# Designing a minibinder against Ves

Our target was Ves, the various environmental stresses-induced protein from Reichenbachiella. Its site was a surface of strands and adjoining loops, with hydrophobic side chains bordered by charged ones.

The target sequence: MIIQHLKPNPSKTITWAKGTSQELFIYPPASDFQKRDFLFRISLATVEAEQSMFTPLPGIQRTLMLLEGKHTLTHEGHHTKKLLPFDQDIFQGDWQTCSRGKATNFNLMCREGAQGTLKHIGVSHSEQVVCHLVADVELIYLHTGNATCEDKRLTAGDFLMIEQQSFEQVIINCSNGCDFIQVSIFLK

The starting binder, 93 residues long: MRRRLRAFRRLDFSRFSPEDLLAVRMAIAALLRSPDPAQGEQVRRLYESFKGSPAAVVLHAIVVMFDSGAPPDPEERELLRRAYRALRRARRR

Co-folded model of the target and the binder:
Amino acid sequence: MIIQHLKPNPSKTITWAKGTSQELFIYPPASDFQKRDFLFRISLATVEAEQSMFTPLPGIQRTLMLLEGKHTLTHEGHHTKKLLPFDQDIFQGDWQTCSRGKATNFNLMCREGAQGTLKHIGVSHSEQVVCHLVADVELIYLHTGNATCEDKRLTAGDFLMIEQQSFEQVIINCSNGCDFIQVSIFLK
Amino acid sequence: MRRRLRAFRRLDFSRFSPEDLLAVRMAIAALLRSPDPAQGEQVRRLYESFKGSPAAVVLHAIVVMFDSGAPPDPEERELLRRAYRALRRARRR
Repeated sequence: MIIQHLKPNPSKTITWAKGTSQELFIYPPASDFQKRDFLFRISLATVEAEQSMFTPLPGIQRTLMLLEGKHTLTHEGHHTKKLLPFDQDIFQGDWQTCSRGKATNFNLMCREGAQGTLKHIGVSHSEQVVCHLVADVELIYLHTGNATCEDKRLTAGDFLMIEQQSFEQVIINCSNGCDFIQVSIFLK
Repeated sequence: MRRRLRAFRRLDFSRFSPEDLLAVRMAIAALLRSPDPAQGEQVRRLYESFKGSPAAVVLHAIVVMFDSGAPPDPEERELLRRAYRALRRARRR
């Protein structure tokens, strides 16, 4: 099992008319969002307008989790979903999607060749969190709080990228409350 | 207990597409991790998408495990882990 500690890169933040978008992770590392040659991509996006239209992203499946605020996603011809903190919605990037409400979202984008899931793990006190690792690639994002994992000290915005051999676990020591997002990626 | 996971005891995935292999691995992982209602619903949606494929019987068995409310016992967990590893190896070939 190999554990990599990844820190946020502020240069990966793009401002757009209705908010911001920060690329948190892209795989393979040499791939590029504009070229659409990635298998999966993770971003943190803020919608700062009360209404906005998502840019269509053909060939991309999106899993969007609300981190802060609240909003309603309407996918024309498909479904409407109201999101509260840590609720998530799964939709296709080529759908006509609009949002109502201001929010900060954690986005997983998967192209052909990958699929993934998101799981929120929240603790309100200092405690150990056991994360079960079952996917081909596991990433753990620290949204709030401070934590340690082995010799690594995590602050909000940090990732762990974990490559596993077989059904292992990691123990994360949370200091005075944390919210984690576990990203589990299955490669075709 | 033998009946709950019968589909996994002699799992034949020679006709599984890459999508079938992936779907079954995702469903097994959901059941093994620490299942909750949201994960159970995601697996049910996955099963519905794969009706008519060779993976459907296996996916349904996992849906039944979620619906039973009885988590896998140690023997069932080992069977699921073995199935996952076999499906993962098949992906690489």

Every structure and outcome here was computed, and none was measured.

We began with binder helices 2 and 5 lying against the target's V134, F167 and F186 and forming salt bridges to its D136 and K188. Each variant was made from, and compared with, the best design so far, which I'll call the reference.

## 1. A29K and R88D

Against the target, this form was predicted to perform far worse than the reference. Binder A29 had rested on target V134 and F186, while binder R88 paired with target D136. The variant could not be placed reliably. Lysine may have crowded the hydrophobic patch, and aspartate may have repelled D136.

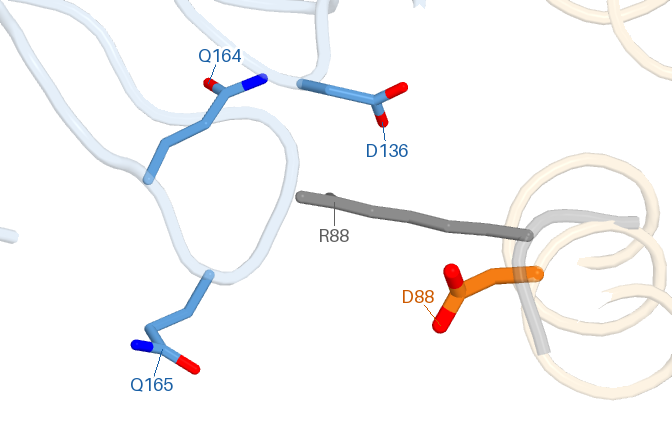
R88D, laid onto the earlier design's pose, near target D136, Q164 and Q165, with the old side chain gray, the new one orange and target residues blue. Only one of the repeated predictions is pictured each time, with dashes for its possible hydrogen bonds; the description keeps to bonds found in a majority of the models.

## 2. L32S and Y84W

The modelled interaction between the target and this variant suffered. Both original residues had touched target F167, and binder Y84 also met target F186 and hydrogen-bonded to the V134 backbone. The new pose was uncertain, but losing either leucine's greasy surface or tyrosine's hydroxyl could have mattered.

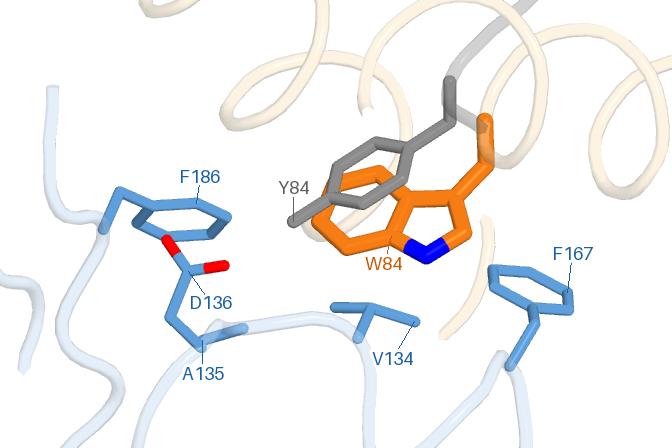
Y84W beside target V134, D136, F167 and F186.

## 3. L22F

With L22F, binding was expected to be far poorer. The binder's leucine, on helix 2, had nestled against target Q115 and F186. No dependable pose emerged, so I can only suggest that a rigid ring fitted badly there.

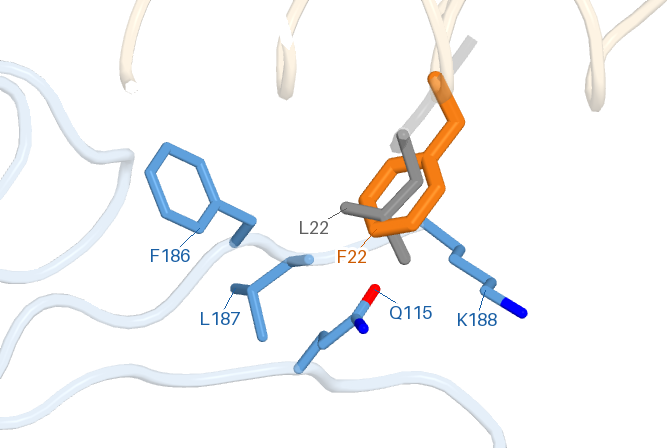
L22F among target Q115, F186, L187 and K188.

## 4. R91I

The R91I variant lost a great deal of predicted affinity. From helix 5, the arginine had reached target D136, K188 and the backbone of L187. Isoleucine's side chain offers neither charge nor hydrogen bonds, a plausible explanation, although the variant's placement remained unclear.

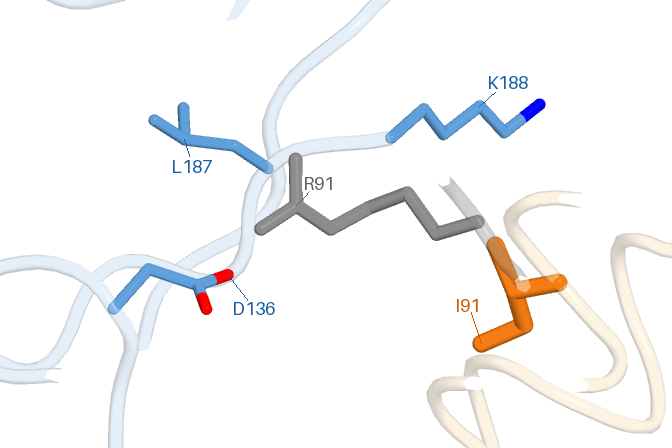
R91I near target D136, L187 and K188.

## 5. R88P

The R88P form performed worse than the reference in the prediction, and its pose was unresolved. Proline could not replace the salt bridge to target D136, and it may also have distorted helix 5.

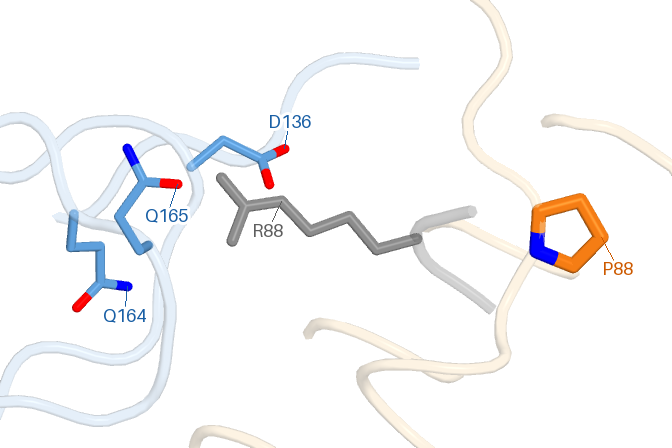
R88P, laid onto the earlier design's pose, near target D136, Q164 and Q165.

## 6. R33A and D36F

The computed interaction was essentially unaffected. Binder R33 had hydrogen-bonded to target S184, whereas alanine only grazed target V134. In a binder loop, D36 had brushed target K119, and phenylalanine found no lasting partner. Binder R91 also lost its bridge to target D136, so that bridge alone may not explain the R91I result.

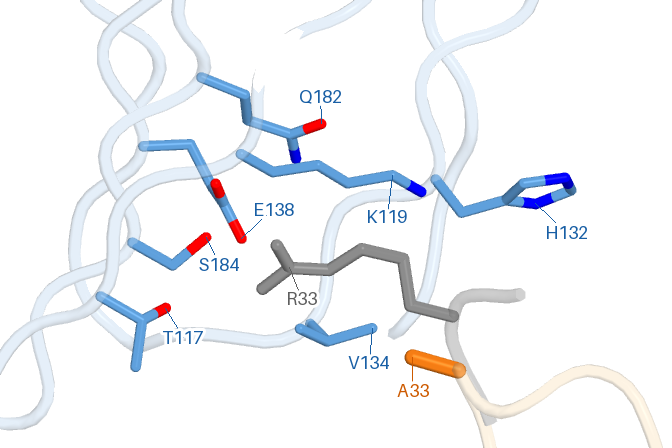
R33A near target H132, V134, E138 and S184.

## 7. R81E and R88P

With these changes, predicted binding was poorer. On helix 5, R81 had leaned on target F167 and R88 had paired with target D136. There was no trustworthy new pose, and since the proline had already hurt alone, we cannot judge the glutamate. The starting design remained the reference.

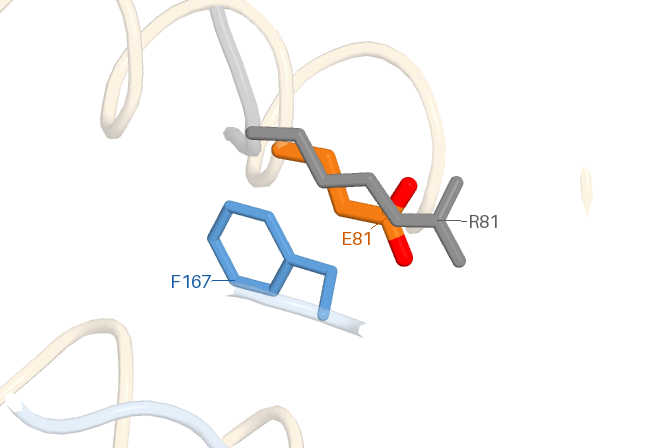
R81E beside target F167.

## 8. M26F

The M26F variant gained predicted affinity and became the reference. On helix 2, phenylalanine kept methionine's contacts with target Q115 and F186 and added T117. Binder L22 now also reached target L187 and K188, and binder Q42 met target I90. The broader ring probably seated the helix more snugly on the strands.

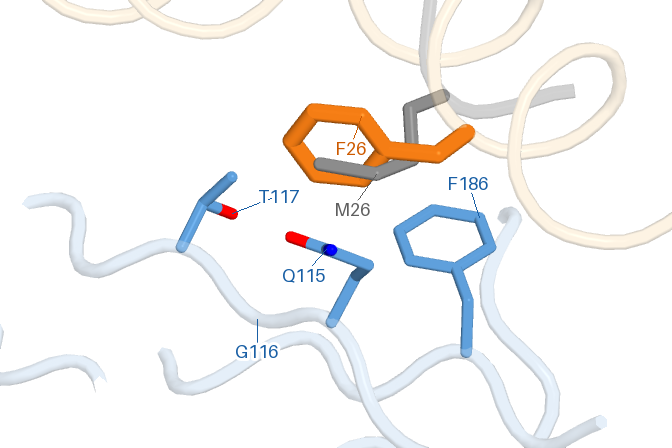
M26F against target Q115, G116, T117 and F186.

## 9. R33H

Against the target, the R33H form was predicted to perform better, and it was carried forward. In the reference, the arginine had made polar contacts with target H132, E138 and S184. Histidine instead lay against target V134 and F167, suggesting that a compact ring suited this hydrophobic edge. Meanwhile, binder F26 picked up target G116, and binder A29 lost target V134.

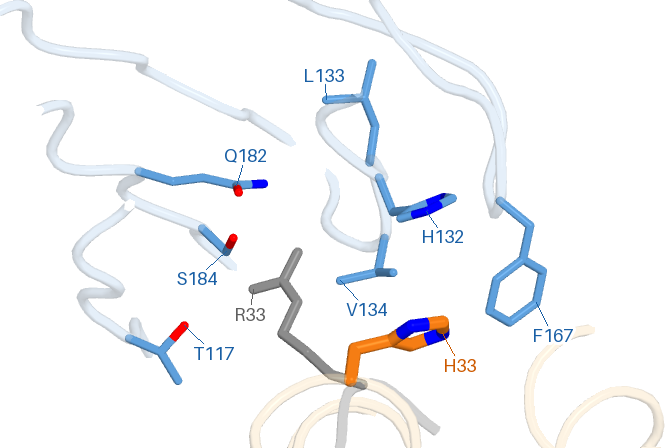
R33H near target H132, V134, F167 and S184.

## 10. R25A and R91I

The modelled interaction suffered badly, and no reliable pose remained. Both binder arginines, one from helix 2 and one from helix 5, had engaged target D136 and the L187 backbone. Neither replacement could do that, but R91I was already very damaging alone, leaving alanine's share unknown.

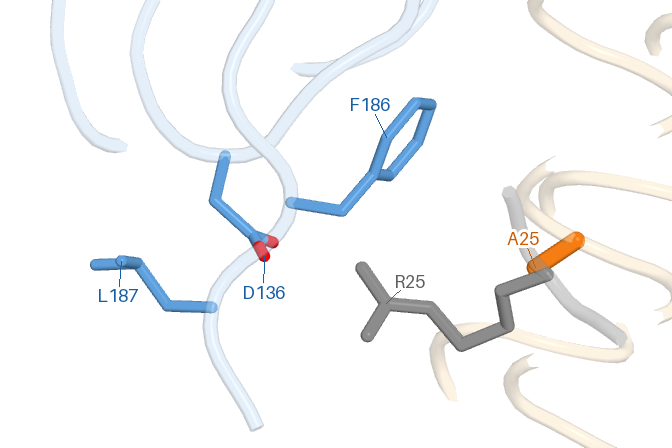
R25A near target D136, F186 and L187.

## 11. E19D and V24A

With these changes to helix 2, binding was expected to be better, and both were kept. Aspartate preserved the salt bridge to target K188, stopped packing against it, and stayed near the like charge of target E112. Binder position 24 made no persistent target contact before or after. These contacts don't explain the gain.

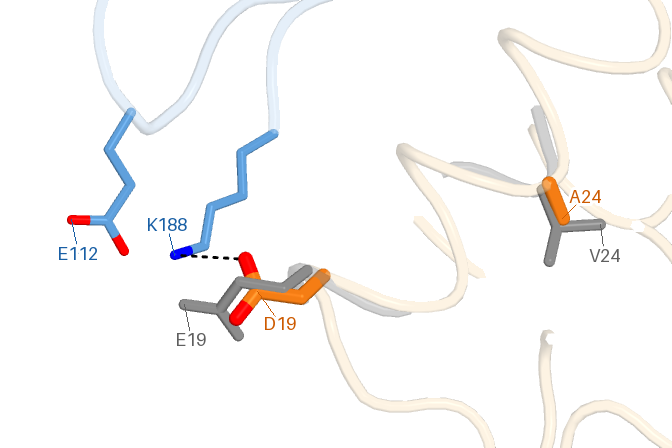
E19D and V24A, with target E112 and K188.

## 12. R25K

The R25K variant lost predicted affinity. Yet lysine retained the links to target D136 and the L187 backbone and added contact with F186, while binder R88 regained a bridge to target D136. Arginine's flat, branched tip may have offered better hydrogen-bond geometry, but the contacts alone don't account for the loss.

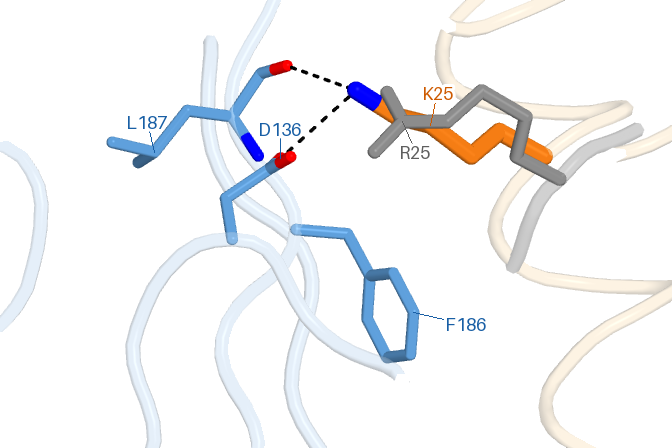
R25K beside target D136, F186 and L187.

## 13. D67E

The D67E form was computed to perform on a par with the reference, and was not kept. Neither acid, on helix 4, consistently touched the target, so the extra length presumably mattered little.

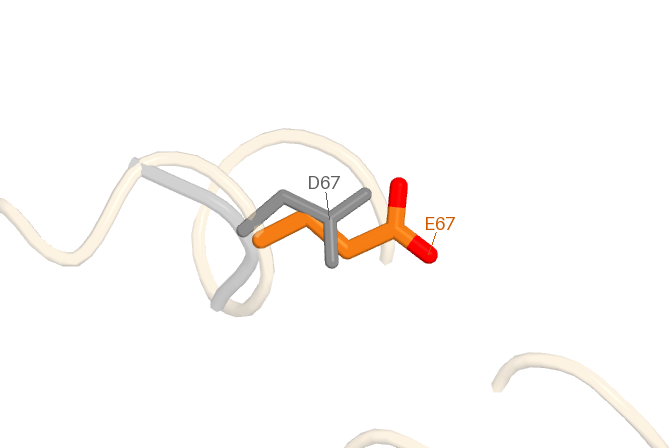
D67E, with no target residue close enough to be drawn.

## 14. L22H and Q39W

The predicted interaction suffered severely. Binder L22 had spanned target G113 to Q115 and F186 to K188; histidine hydrogen-bonded to Q115 but packed against only F186 and K188. On helix 3, tryptophan kept glutamine's contacts with target Q88 and T117 and added T63, I90 and G116. Binder P18 lost target K188, and binder F26 lost target G116. Either change could have unseated helix 2.

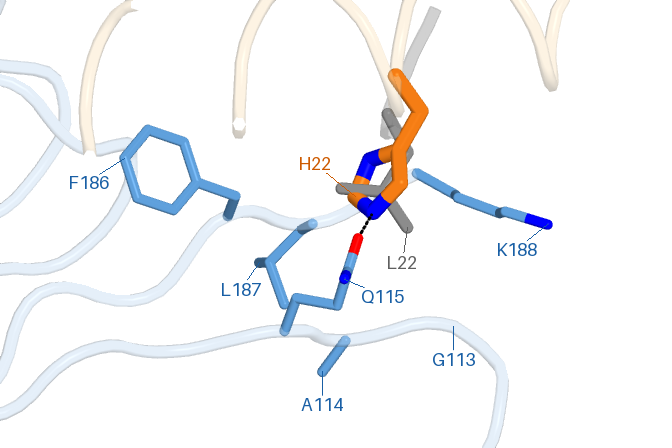
L22H among target G113, Q115, F186 and K188.

## 15. A29G and H33Q

With this pair, modelled binding was better, giving a new reference. Glycine only skimmed target V134 and F186, where alanine had packed. Glutamine kept histidine's contact with target V134 and the backbone hydrogen bond to target K119, and added hydrogen bonds to target S184 and the H132 backbone. Those bonds may have helped, as may glycine's smaller size, but neither change was tested alone.

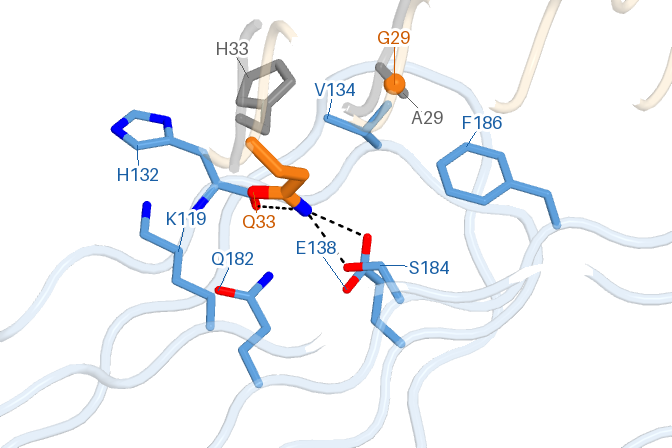
H33Q and A29G near target K119, H132, V134, S184 and F186.

## 16. G29F and R45L

This variant lost much of its predicted affinity. Phenylalanine reached target T117, V134, S184 and F186, but binder L32 lost target F167, and binder Q33 lost target K119 and V134. Perhaps the ring propped helix 2 away. On helix 3, leucine also gave up arginine's hydrogen bond to the target I90 backbone, so the blame may be shared.

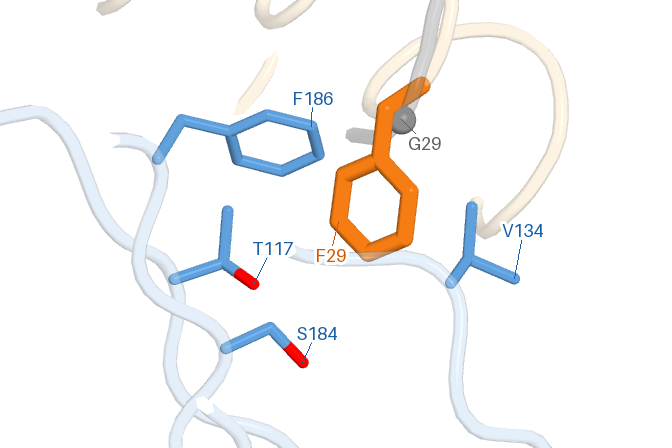
G29F against target T117, V134, S184 and F186.

## 17. Q42M and R92G

This form was predicted to perform about as well as the reference, which stayed in place. Methionine, on helix 3, kept contact with target I90 and added Q61, without evident benefit. Binder position 92 had no regular target partner in either form.

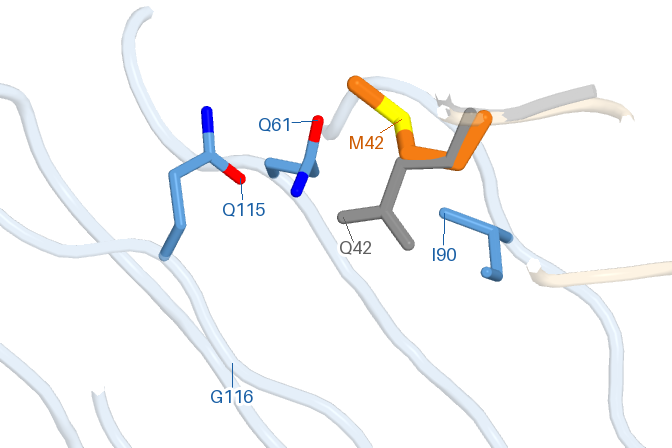
Q42M near target Q61, I90, Q115 and G116.

## 18. L22R and Q33A

The computed interaction suffered greatly. Arginine kept most of leucine's contacts and hydrogen-bonded to target Q115, but lost target G113. Alanine retained only the backbone hydrogen bond to target K119, and binder R45 let go of target I90. A charge in leucine's snug position, the loss of glutamine's bonds, or both could have been responsible.

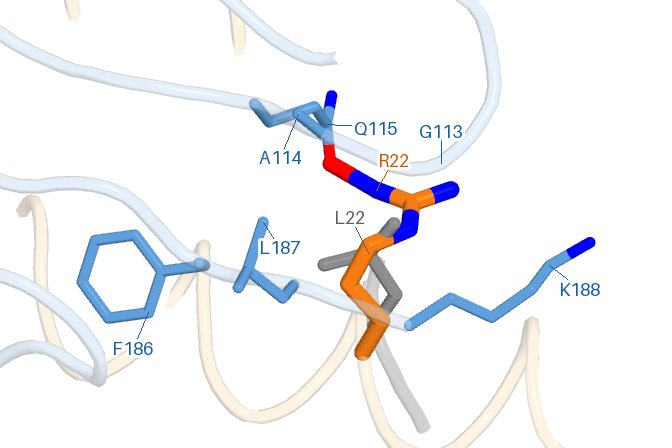
L22R among target G113, Q115, F186 and K188.

## What this target wants

The best design came from variant 15 and carried E19D, V24A, M26F, A29G and R33Q. Its predicted binding was far better than the start's, with a confidently modelled interface.

Its sequence: MRRRLRAFRRLDFSRFSPDDLLAARFAIGALLQSPDPAQGEQVRRLYESFKGSPAAVVLHAIVVMFDSGAPPDPEERELLRRAYRALRRARRR

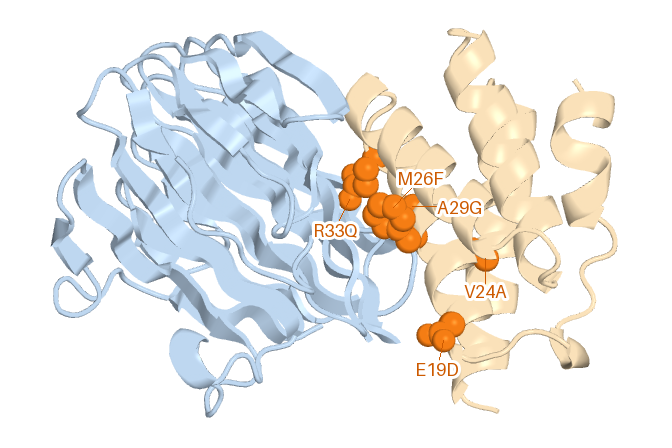
The whole final complex, with the target pale blue, the binder pale orange and side chains that differ from the start as orange spheres.

So what did the predictions favor? At the centre, they favored hydrophobic cover for target F186: leucine at binder position 22 and phenylalanine at 26, with binder Y84 and L32 extending the cover to target F167. Further along helix 2, they favored a tiny residue at 29 together with glutamine at 33, which hydrogen-bonded to target H132 and S184.

At the rim, they favored arginines at binder positions 25, 88 and 91 around target D136. Binder D19 paired with target K188, though its benefit was never separated from V24A. On helix 3, binder Q39 and R45 supplied hydrogen bonds to target Q88 and I90.

The predictions argued against phenylalanine at 22, lysine at 25, proline at 88 and isoleucine at 91. Paired changes also cast doubt on bulk at 29 and on histidine or arginine at 22. Several of those variants gained contacts and still fared worse, so judge a new side chain by what its neighbours lose as well as by what it touches.